The starting design is an antibody Fv modelled against biotin attachment protein, possibly a single domain of it, with its heavy chain (HC) and light chain (LC) both making contact.

Target sequence: MAEYTVVLPQYGMGMQDGEIVRWLKQPGDVVNEGDTLVEVEAAKTTVEVPSPVSGTLTRIVAEVGETIDVRAPIAIIETA

Starting design: VH: QVQLVQSGSELKKPGASVKVSCKASGYTSIQYYMHWVRQAPGQGLEWMGWINVAIGKPTYADDFKGRFVFSLDTSVSTAYLQISSLKAEDTAVYYCARDQPRILEIQYWGQGTLVTVSS VL: DIVMTQSPLSLPVTPGEPASISCKSSQSLLSPNGVIIFLAWYLQKPGQSPQLLIYWESKRASGVPDRFSGSGSGTDFTLKISRVEAEDVGVYYCKQSLGGHAFGQGTKLEIK

Structure prediction before any mutation:
Amino acid sequence: MAEYTVVLPQYGMGMQDGEIVRWLKQPGDVVNEGDTLVEVEAAKTTVEVPSPVSGTLTRIVAEVGETIDVRAPIAIIETA
Amino acid sequence: QVQLVQSGSELKKPGASVKVSCKASGYTSIQYYMHWVRQAPGQGLEWMGWINVAIGKPTYADDFKGRFVFSLDTSVSTAYLQISSLKAEDTAVYYCARDQPRILEIQYWGQGTLVTVSS
Amino acid sequence: DIVMTQSPLSLPVTPGEPASISCKSSQSLLSPNGVIIFLAWYLQKPGQSPQLLIYWESKRASGVPDRFSGSGSGTDFTLKISRVEAEDVGVYYCKQSLGGHAFGQGTKLEIK
Repeated sequence: MAEYTVVLPQYGMGMQDGEIVRWLKQPGDVVNEGDTLVEVEAAKTTVEVPSPVSGTLTRIVAEVGETIDVRAPIAIIETA
Repeated sequence: QVQLVQSGSELKKPGASVKVSCKASGYTSIQYYMHWVRQAPGQGLEWMGWINVAIGKPTYADDFKGRFVFSLDTSVSTAYLQISSLKAEDTAVYYCARDQPRILEIQYWGQGTLVTVSS
Repeated sequence: DIVMTQSPLSLPVTPGEPASISCKSSQSLLSPNGVIIFLAWYLQKPGQSPQLLIYWESKRASGVPDRFSGSGSGTDFTLKISRVEAEDVGVYYCKQSLGGHAFGQGTKLEIK
């Protein structure tokens, strides 16, 4: 059982951070690779962050309303 | 700010049980892990495990599977460590510690609780 | 399990001199996505609880003086204190957090 640290990806050139708008998954939820985890606002555009792996979302580390730098942690997924 | 206040020292006989409390304040999010760390007299720090506060799930280091139980009472923002069937070798200071979610690392420590187990 | 091995275990220093503490992990501490190195350093001053100094190999925690720095290469990590002050005495621990958590044995820094 391993922990996967999900980070805020860089979606466009020049993106430096994003604001967490809404989590679509909660701690304890099973997620599949590609499932949308969270909506993020960057440069007046809302982008969806997909899960990079399948597993269980165990922790939300970047909460709604926080501004998170690109490549900073946002969630933890427990994998098999 | 964030504070962790632990219950007072305990003097116990072998075979007894002890329950150490750790009351958290100054933080409203439940998106953290509460860790327990042991330090025997004159020895180094030993990670015992954590409890995921958001889902109430404990995880124990291998050496602490058995007599050690982590639990929560969220109504009073308190985590507990219970040790059953106490042995002399359980004599140690027990720390609760909370991580900082944004850095995924233990940052806030309780003052420690000395548990002494002697005949 | 990931084993953390520190050296030296005792480090006498003269105030004003540099100090260097080594920590080796039994395997890489790099996250699977290649972004974060899960290595931290703690100081436990005499009679006190531990305090975080460095996280993610090289980031200083809030309030930590810039005379403390962390670095690493592969499985080898180093904490440096550029100019030791009397308040720096205590036991220094490295810790991994990639797979569970595990502390090194500690390095006792003492003033000569």

Numbering is sequential along each chain, with no antibody scheme applied. Binder residues are marked HC or LC, and unmarked residues belong to the target. The HC loops cover Pro27, Glu78 and the stretch from Thr58 to Ile68, while the LC loops meet the N-terminal strand, Arg71 and Pro73. All structures and effects described here come from computation, and none has been confirmed by experiment.

### HC S29R/W50E

The interaction between the target and the HC S29R/W50E mutant is predicted to suffer. In the starting design, HC Ser29 of CDR-H1 hydrogen bonds to Glu63, and HC Trp50 of CDR-H2 rests against Glu3. The mutant cannot be placed reliably, so its contacts are unknown. A glutamate could repel Glu3, and an arginine may be too long for the serine's place, but the two effects cannot be separated.

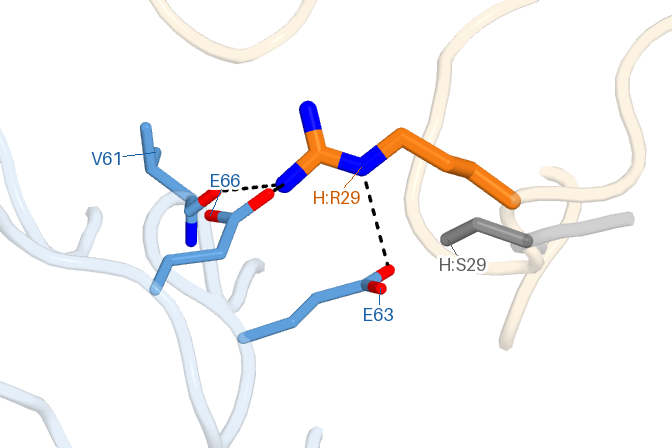
HC S29R beside target Val61, Glu63 and Glu66, with the old side chain gray, the new one orange and target residues blue. Only one of the repeated predictions is pictured each time, with dashes for its possible hydrogen bonds; a bond that most other predictions lack is treated as absent in the text.

### HC D99S/Q100E

Predicted binding of the HC D99S/Q100E mutant is weaker than that of the working design. In CDR-H3, HC Asp99 forms a salt bridge with Arg59, which HC Gln100 only grazes. The pair moves the negative charge one position along, and no dependable binding arrangement emerges. Arg59 may need its partner precisely placed, though either substitution could be responsible.

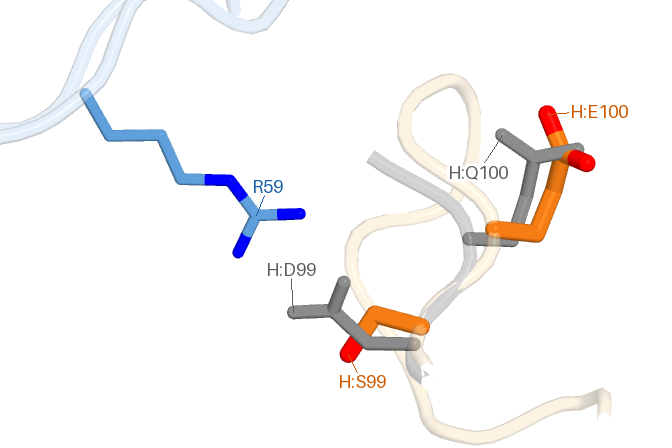
HC D99S/Q100E near target Arg59, with the mutant overlaid on the earlier design's pose.

### HC A54F

Compared with the working design, HC A54F produces looser predicted binding. The methyl group of HC Ala54, in CDR-H2, sits against Pro27 in a target loop. With phenylalanine, the binder's placement becomes uncertain. Both side chains are nonpolar, so lack of room for the ring is a plausible cause.

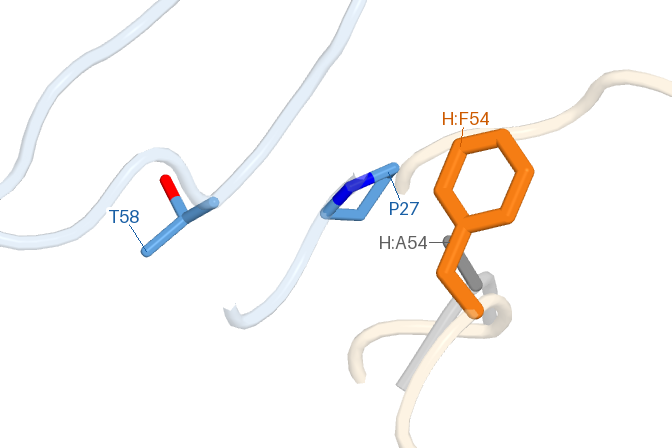
HC A54F near target Pro27 and Thr58, with the mutant overlaid on the earlier design's pose.

### HC P101E

The HC P101E substitution seems to hurt predicted binding. HC Pro101 in CDR-H3 lies against Val61, and the glutamate mutant finds no well-defined position on the target. Glu63 and Glu66 are nearby, so an added negative charge is probably unwelcome.

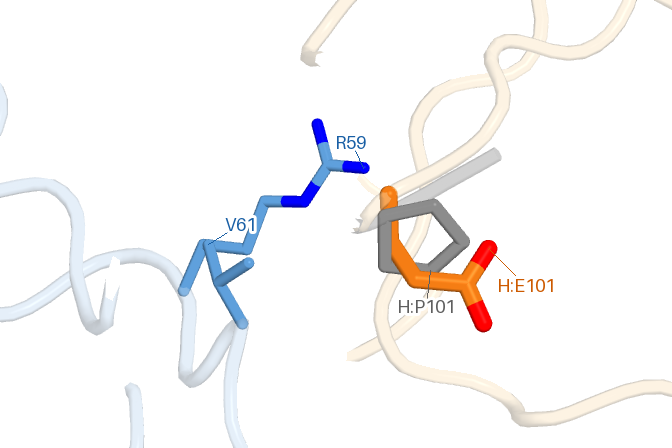
HC P101E with target Arg59 and Val61.

### HC Y27D

Predicted affinity after HC Y27D stands about level with that of the working design. HC Tyr27 in CDR-H1 just brushes Glu63, and aspartate keeps no consistent contact. Tolerance of so different a side chain suggests that this position contributes little. The starting design remains the working design.

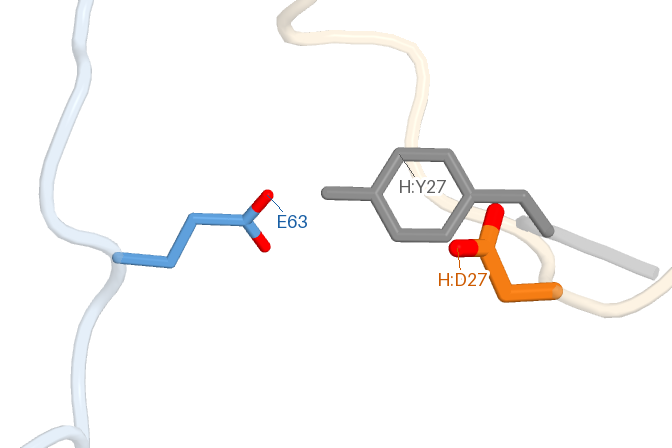
HC Y27D with target Glu63.

### LC P32N

The interaction between the target and the LC P32N mutant is predicted to benefit greatly. LC Pro32 in CDR-L1 leans on Tyr4, and asparagine preserves that contact. Elsewhere, HC Gln31 gains packing on Glu63 and HC Leu104 on Arg59, while HC Tyr33 loses its hydrogen bond to Glu3.

The local contacts do not explain so large a gain. Replacing proline frees the backbone and adds a polar amide, which may let the Fv settle better against the target strand. This mutant becomes the working design.

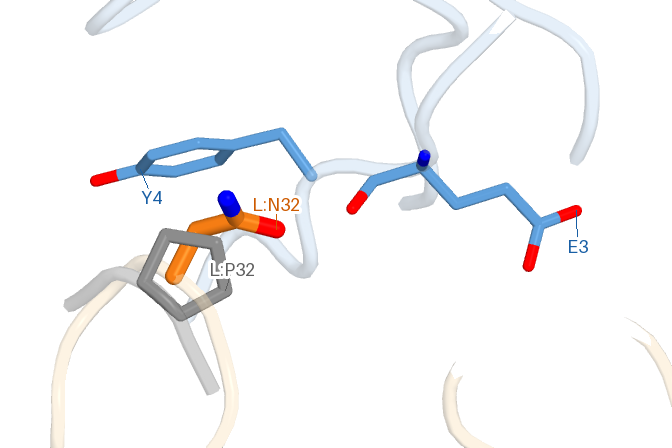
LC P32N with target Glu3 and Tyr4.

### HC P101R

The HC P101R mutant is predicted to bind more strongly than the working design, in which HC Pro101 now only skims Arg59 and Val61. Arginine hydrogen bonds to the Val61 backbone, packs along Val61 and Glu63, and forms salt bridges with both Glu63 and Glu66. HC Tyr33 also regains its bond to Glu3, while HC Gln31 loses its packing on Glu63.

Together with the glutamate result, this suggests that the acidic patch favors a long, positively charged side chain. The substitution is carried forward.

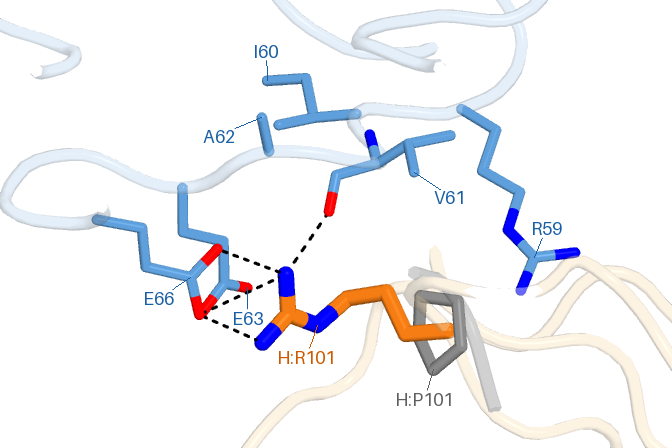
HC P101R with target Arg59, Ile60, Val61, Ala62, Glu63 and Glu66.

### LC N32M

LC N32M loosens predicted binding relative to the working design. By this stage, LC Asn32 both packs on Tyr4 and hydrogen bonds to the Glu3 backbone. Methionine keeps the packing but loses the bond. Since proline and methionine both touch Tyr4 and both fare worse, asparagine's advantage probably lies in its amide, which can pair with exposed strand backbone.

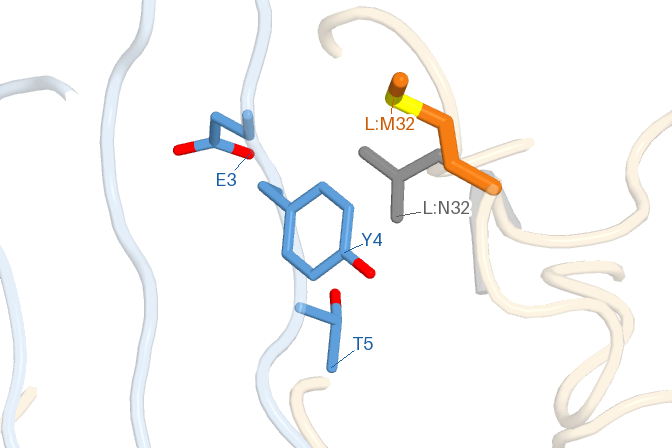
LC N32M with target Glu3, Tyr4 and Thr5.

### LC W56Y

The LC W56Y substitution seems to do little to predicted binding. LC Trp56 in CDR-L2 packs against Pro73, whereas the smaller tyrosine hardly reaches it. Aromatic rings are common partners for proline, and even light contact appears sufficient here. The working design keeps tryptophan.

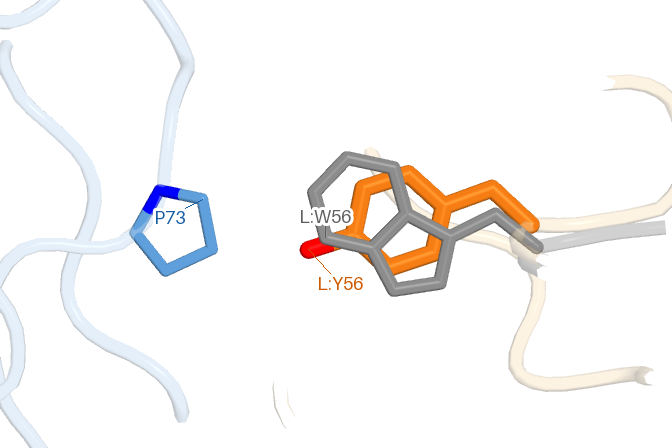
LC W56Y with target Pro73.

### HC L104F

Predicted affinity after HC L104F falls far below that of the working design. HC Leu104 in CDR-H3 nestles among Arg59, Val61, Pro73 and Ile76. Phenylalanine touches all of these plus Thr5, and HC Arg101 gains a backbone hydrogen bond to Arg59.

These added contacts do not account for the loss. The rigid, bulkier ring may fit poorly in a space suited to leucine, a reminder that more contact need not mean a better fit.

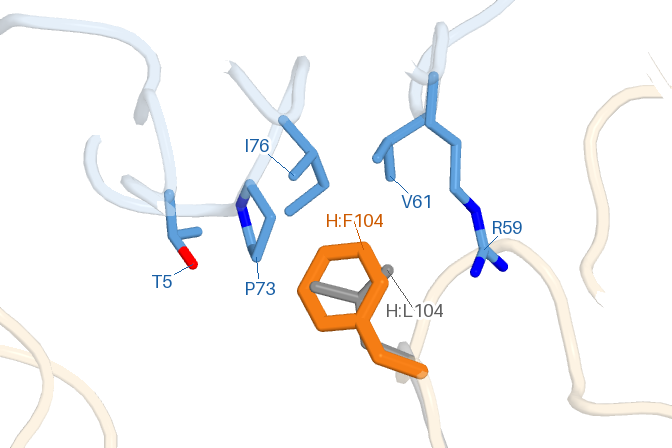
HC L104F with target Thr5, Arg59, Val61, Pro73 and Ile76.

### HC Y33N

The interaction between the target and the HC Y33N mutant is predicted to benefit. HC Tyr33 in CDR-H1 hydrogen bonds to Glu3 and lies against Arg59. Asparagine gives up the bond and only grazes Arg59, and HC Leu104 also loses its packing on that arginine.

The contacts offer no clear reason for the gain, although a smaller side chain might ease crowding around Arg59. This mutant becomes the working design.

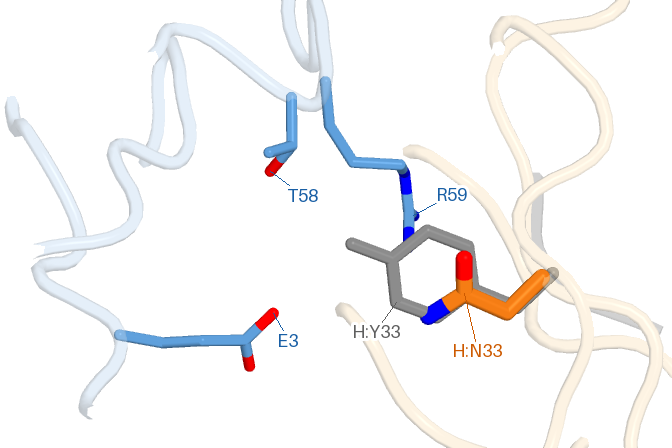
HC Y33N with target Glu3, Thr58 and Arg59.

### LC W56R

Predicted binding of the LC W56R mutant is weaker than that of the working design. Arginine packs on Pro73 just as LC Trp56 does, so contact alone does not distinguish them. Given that tyrosine is tolerated, the site may prefer a neutral aromatic group to a flexible, charged one.

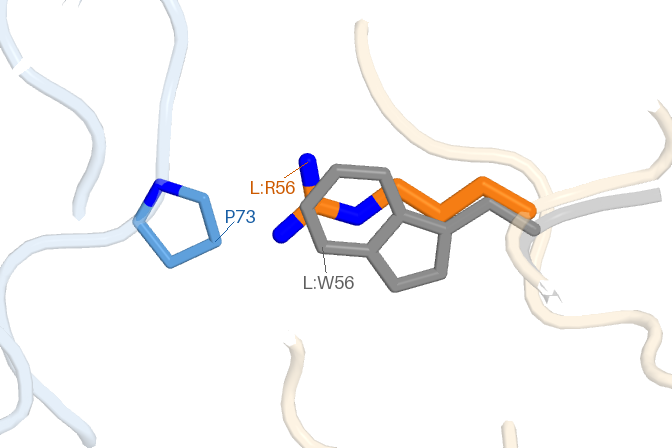
LC W56R with target Pro73.

### HC Q31N/LC S31D

Compared with the working design, HC Q31N/LC S31D produces tighter predicted binding. HC Gln31 in CDR-H1 packs on Ile60 and hydrogen bonds to its backbone. The shorter asparagine keeps the packing but bonds to Glu63 instead. In CDR-L1, LC Ser31 has no lasting contact, while aspartate lightly touches Thr5. HC Ile55 also gains packing on Gly28.

The new Glu63 bond may contribute, but neither substitution is tested alone. Both are carried forward.

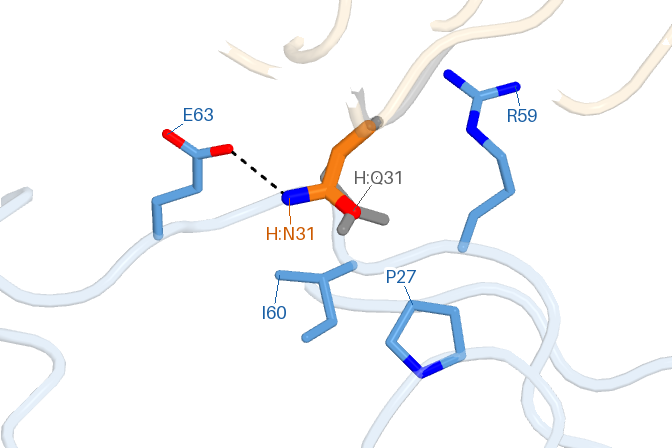
HC Q31N with target Pro27, Arg59, Ile60 and Glu63.

### HC N31K/K57Y

The HC N31K/K57Y pair seems to hurt predicted binding. Lysine at HC position 31 packs on Ile60 and Glu63 and makes a backbone hydrogen bond to Arg59, but loses asparagine's bond to Glu63. In CDR-H2, HC Lys57 forms a salt bridge with Glu78, whereas tyrosine has no stable contact. Either lost polar interaction, or both, could explain the decline.

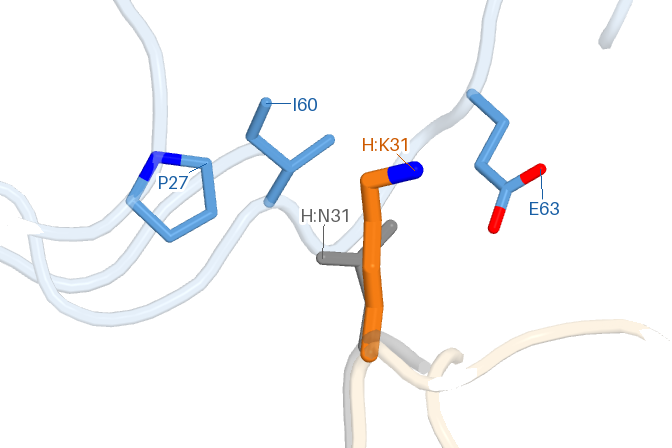
HC N31K with target Pro27, Ile60 and Glu63.

### HC D99I

Predicted affinity after HC D99I stands far below that of the working design. Isoleucine cannot reproduce the salt bridge from HC Asp99 to Arg59 and scarcely touches the arginine. This single substitution agrees with the earlier D99S/Q100E result, suggesting that the charge pair anchors the interface.

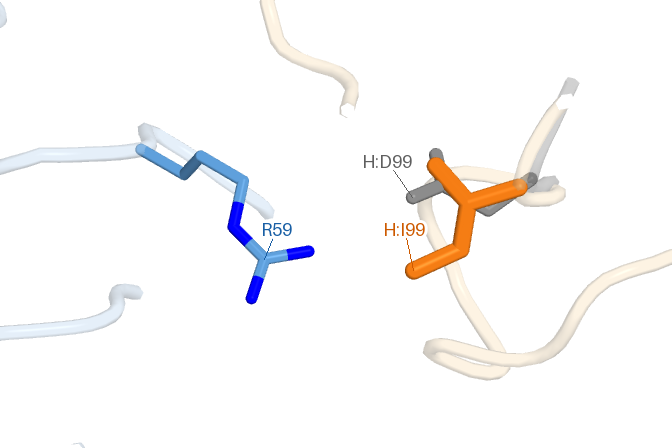
HC D99I with target Arg59.

### HC R101K

The interaction between the target and the HC R101K mutant is predicted to suffer. Lysine retains arginine's bond to the Val61 backbone, its packing on Glu63 and its salt bridge with Glu66. It loses the Glu63 salt bridge and the packing on Val61. HC Leu104 also loses Val61, while HC Asn31 gains a backbone bond to Arg59.

Positive charge alone therefore seems insufficient. Arginine's broad guanidinium group is probably better at spanning both glutamates, and it stays.

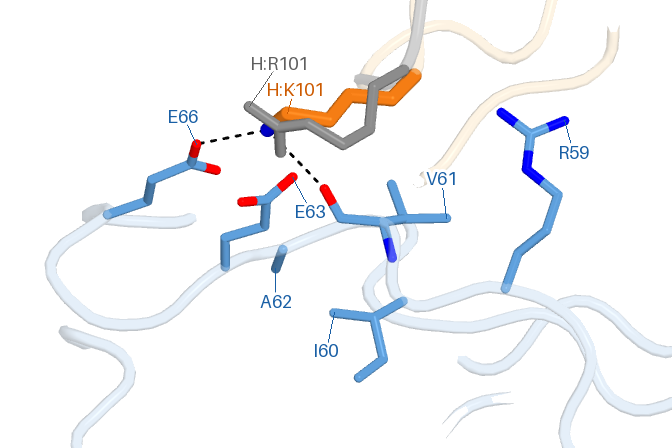
HC R101K with target Arg59, Ile60, Val61, Ala62, Glu63 and Glu66.

### The resulting design

The best design combines HC Q31N/Y33N/P101R with LC S31D/P32N. Its interface is modelled with confidence, and its predicted binding is far better than at the start.

Final design: VH: QVQLVQSGSELKKPGASVKVSCKASGYTSINYNMHWVRQAPGQGLEWMGWINVAIGKPTYADDFKGRFVFSLDTSVSTAYLQISSLKAEDTAVYYCARDQRRILEIQYWGQGTLVTVSS VL: DIVMTQSPLSLPVTPGEPASISCKSSQSLLDNNGVIIFLAWYLQKPGQSPQLLIYWESKRASGVPDRFSGSGSGTDFTLKISRVEAEDVGVYYCKQSLGGHAFGQGTKLEIK

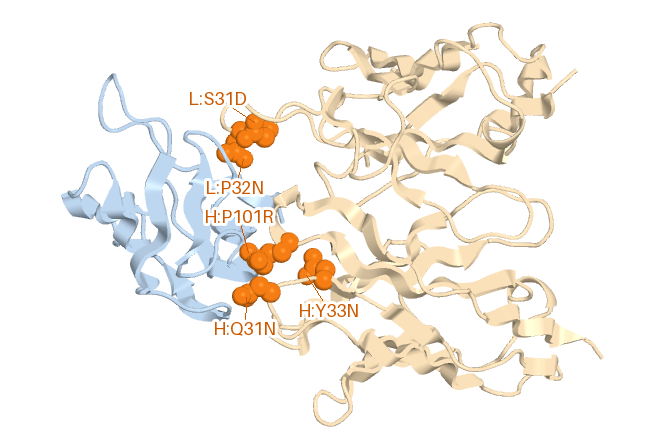
The whole final complex, with the target pale blue, the binder pale orange and side chains that differ from the start as orange spheres.

### What this target wants from a binder

The predictions favor precisely placed charges in CDR-H3: HC Asp99 against Arg59, and HC Arg101 across Glu63 and Glu66. In the final model, HC Arg102 also pairs with Glu66, and HC Lys57 with Glu78.

Small polar side chains are favored around them. LC Asn32 packs on Tyr4 and hydrogen bonds to the strand backbone, at Thr5 in the final model. HC Ser29 and HC Asn31 bond to Glu63, though neither is assessed in isolation, and asparagine is preferred to tyrosine at HC position 33.

At the nonpolar contacts, the predictions favor a small HC Ala54 against Pro27, a leucine at HC position 104 among Val61, Pro73 and Ile76, and an aromatic residue at LC position 56 beside Pro73. They argue against phenylalanine at HC position 54 or 104, glutamate or lysine in place of HC Arg101, methionine or proline at LC position 32, arginine at LC position 56, and loss of the aspartate facing Arg59.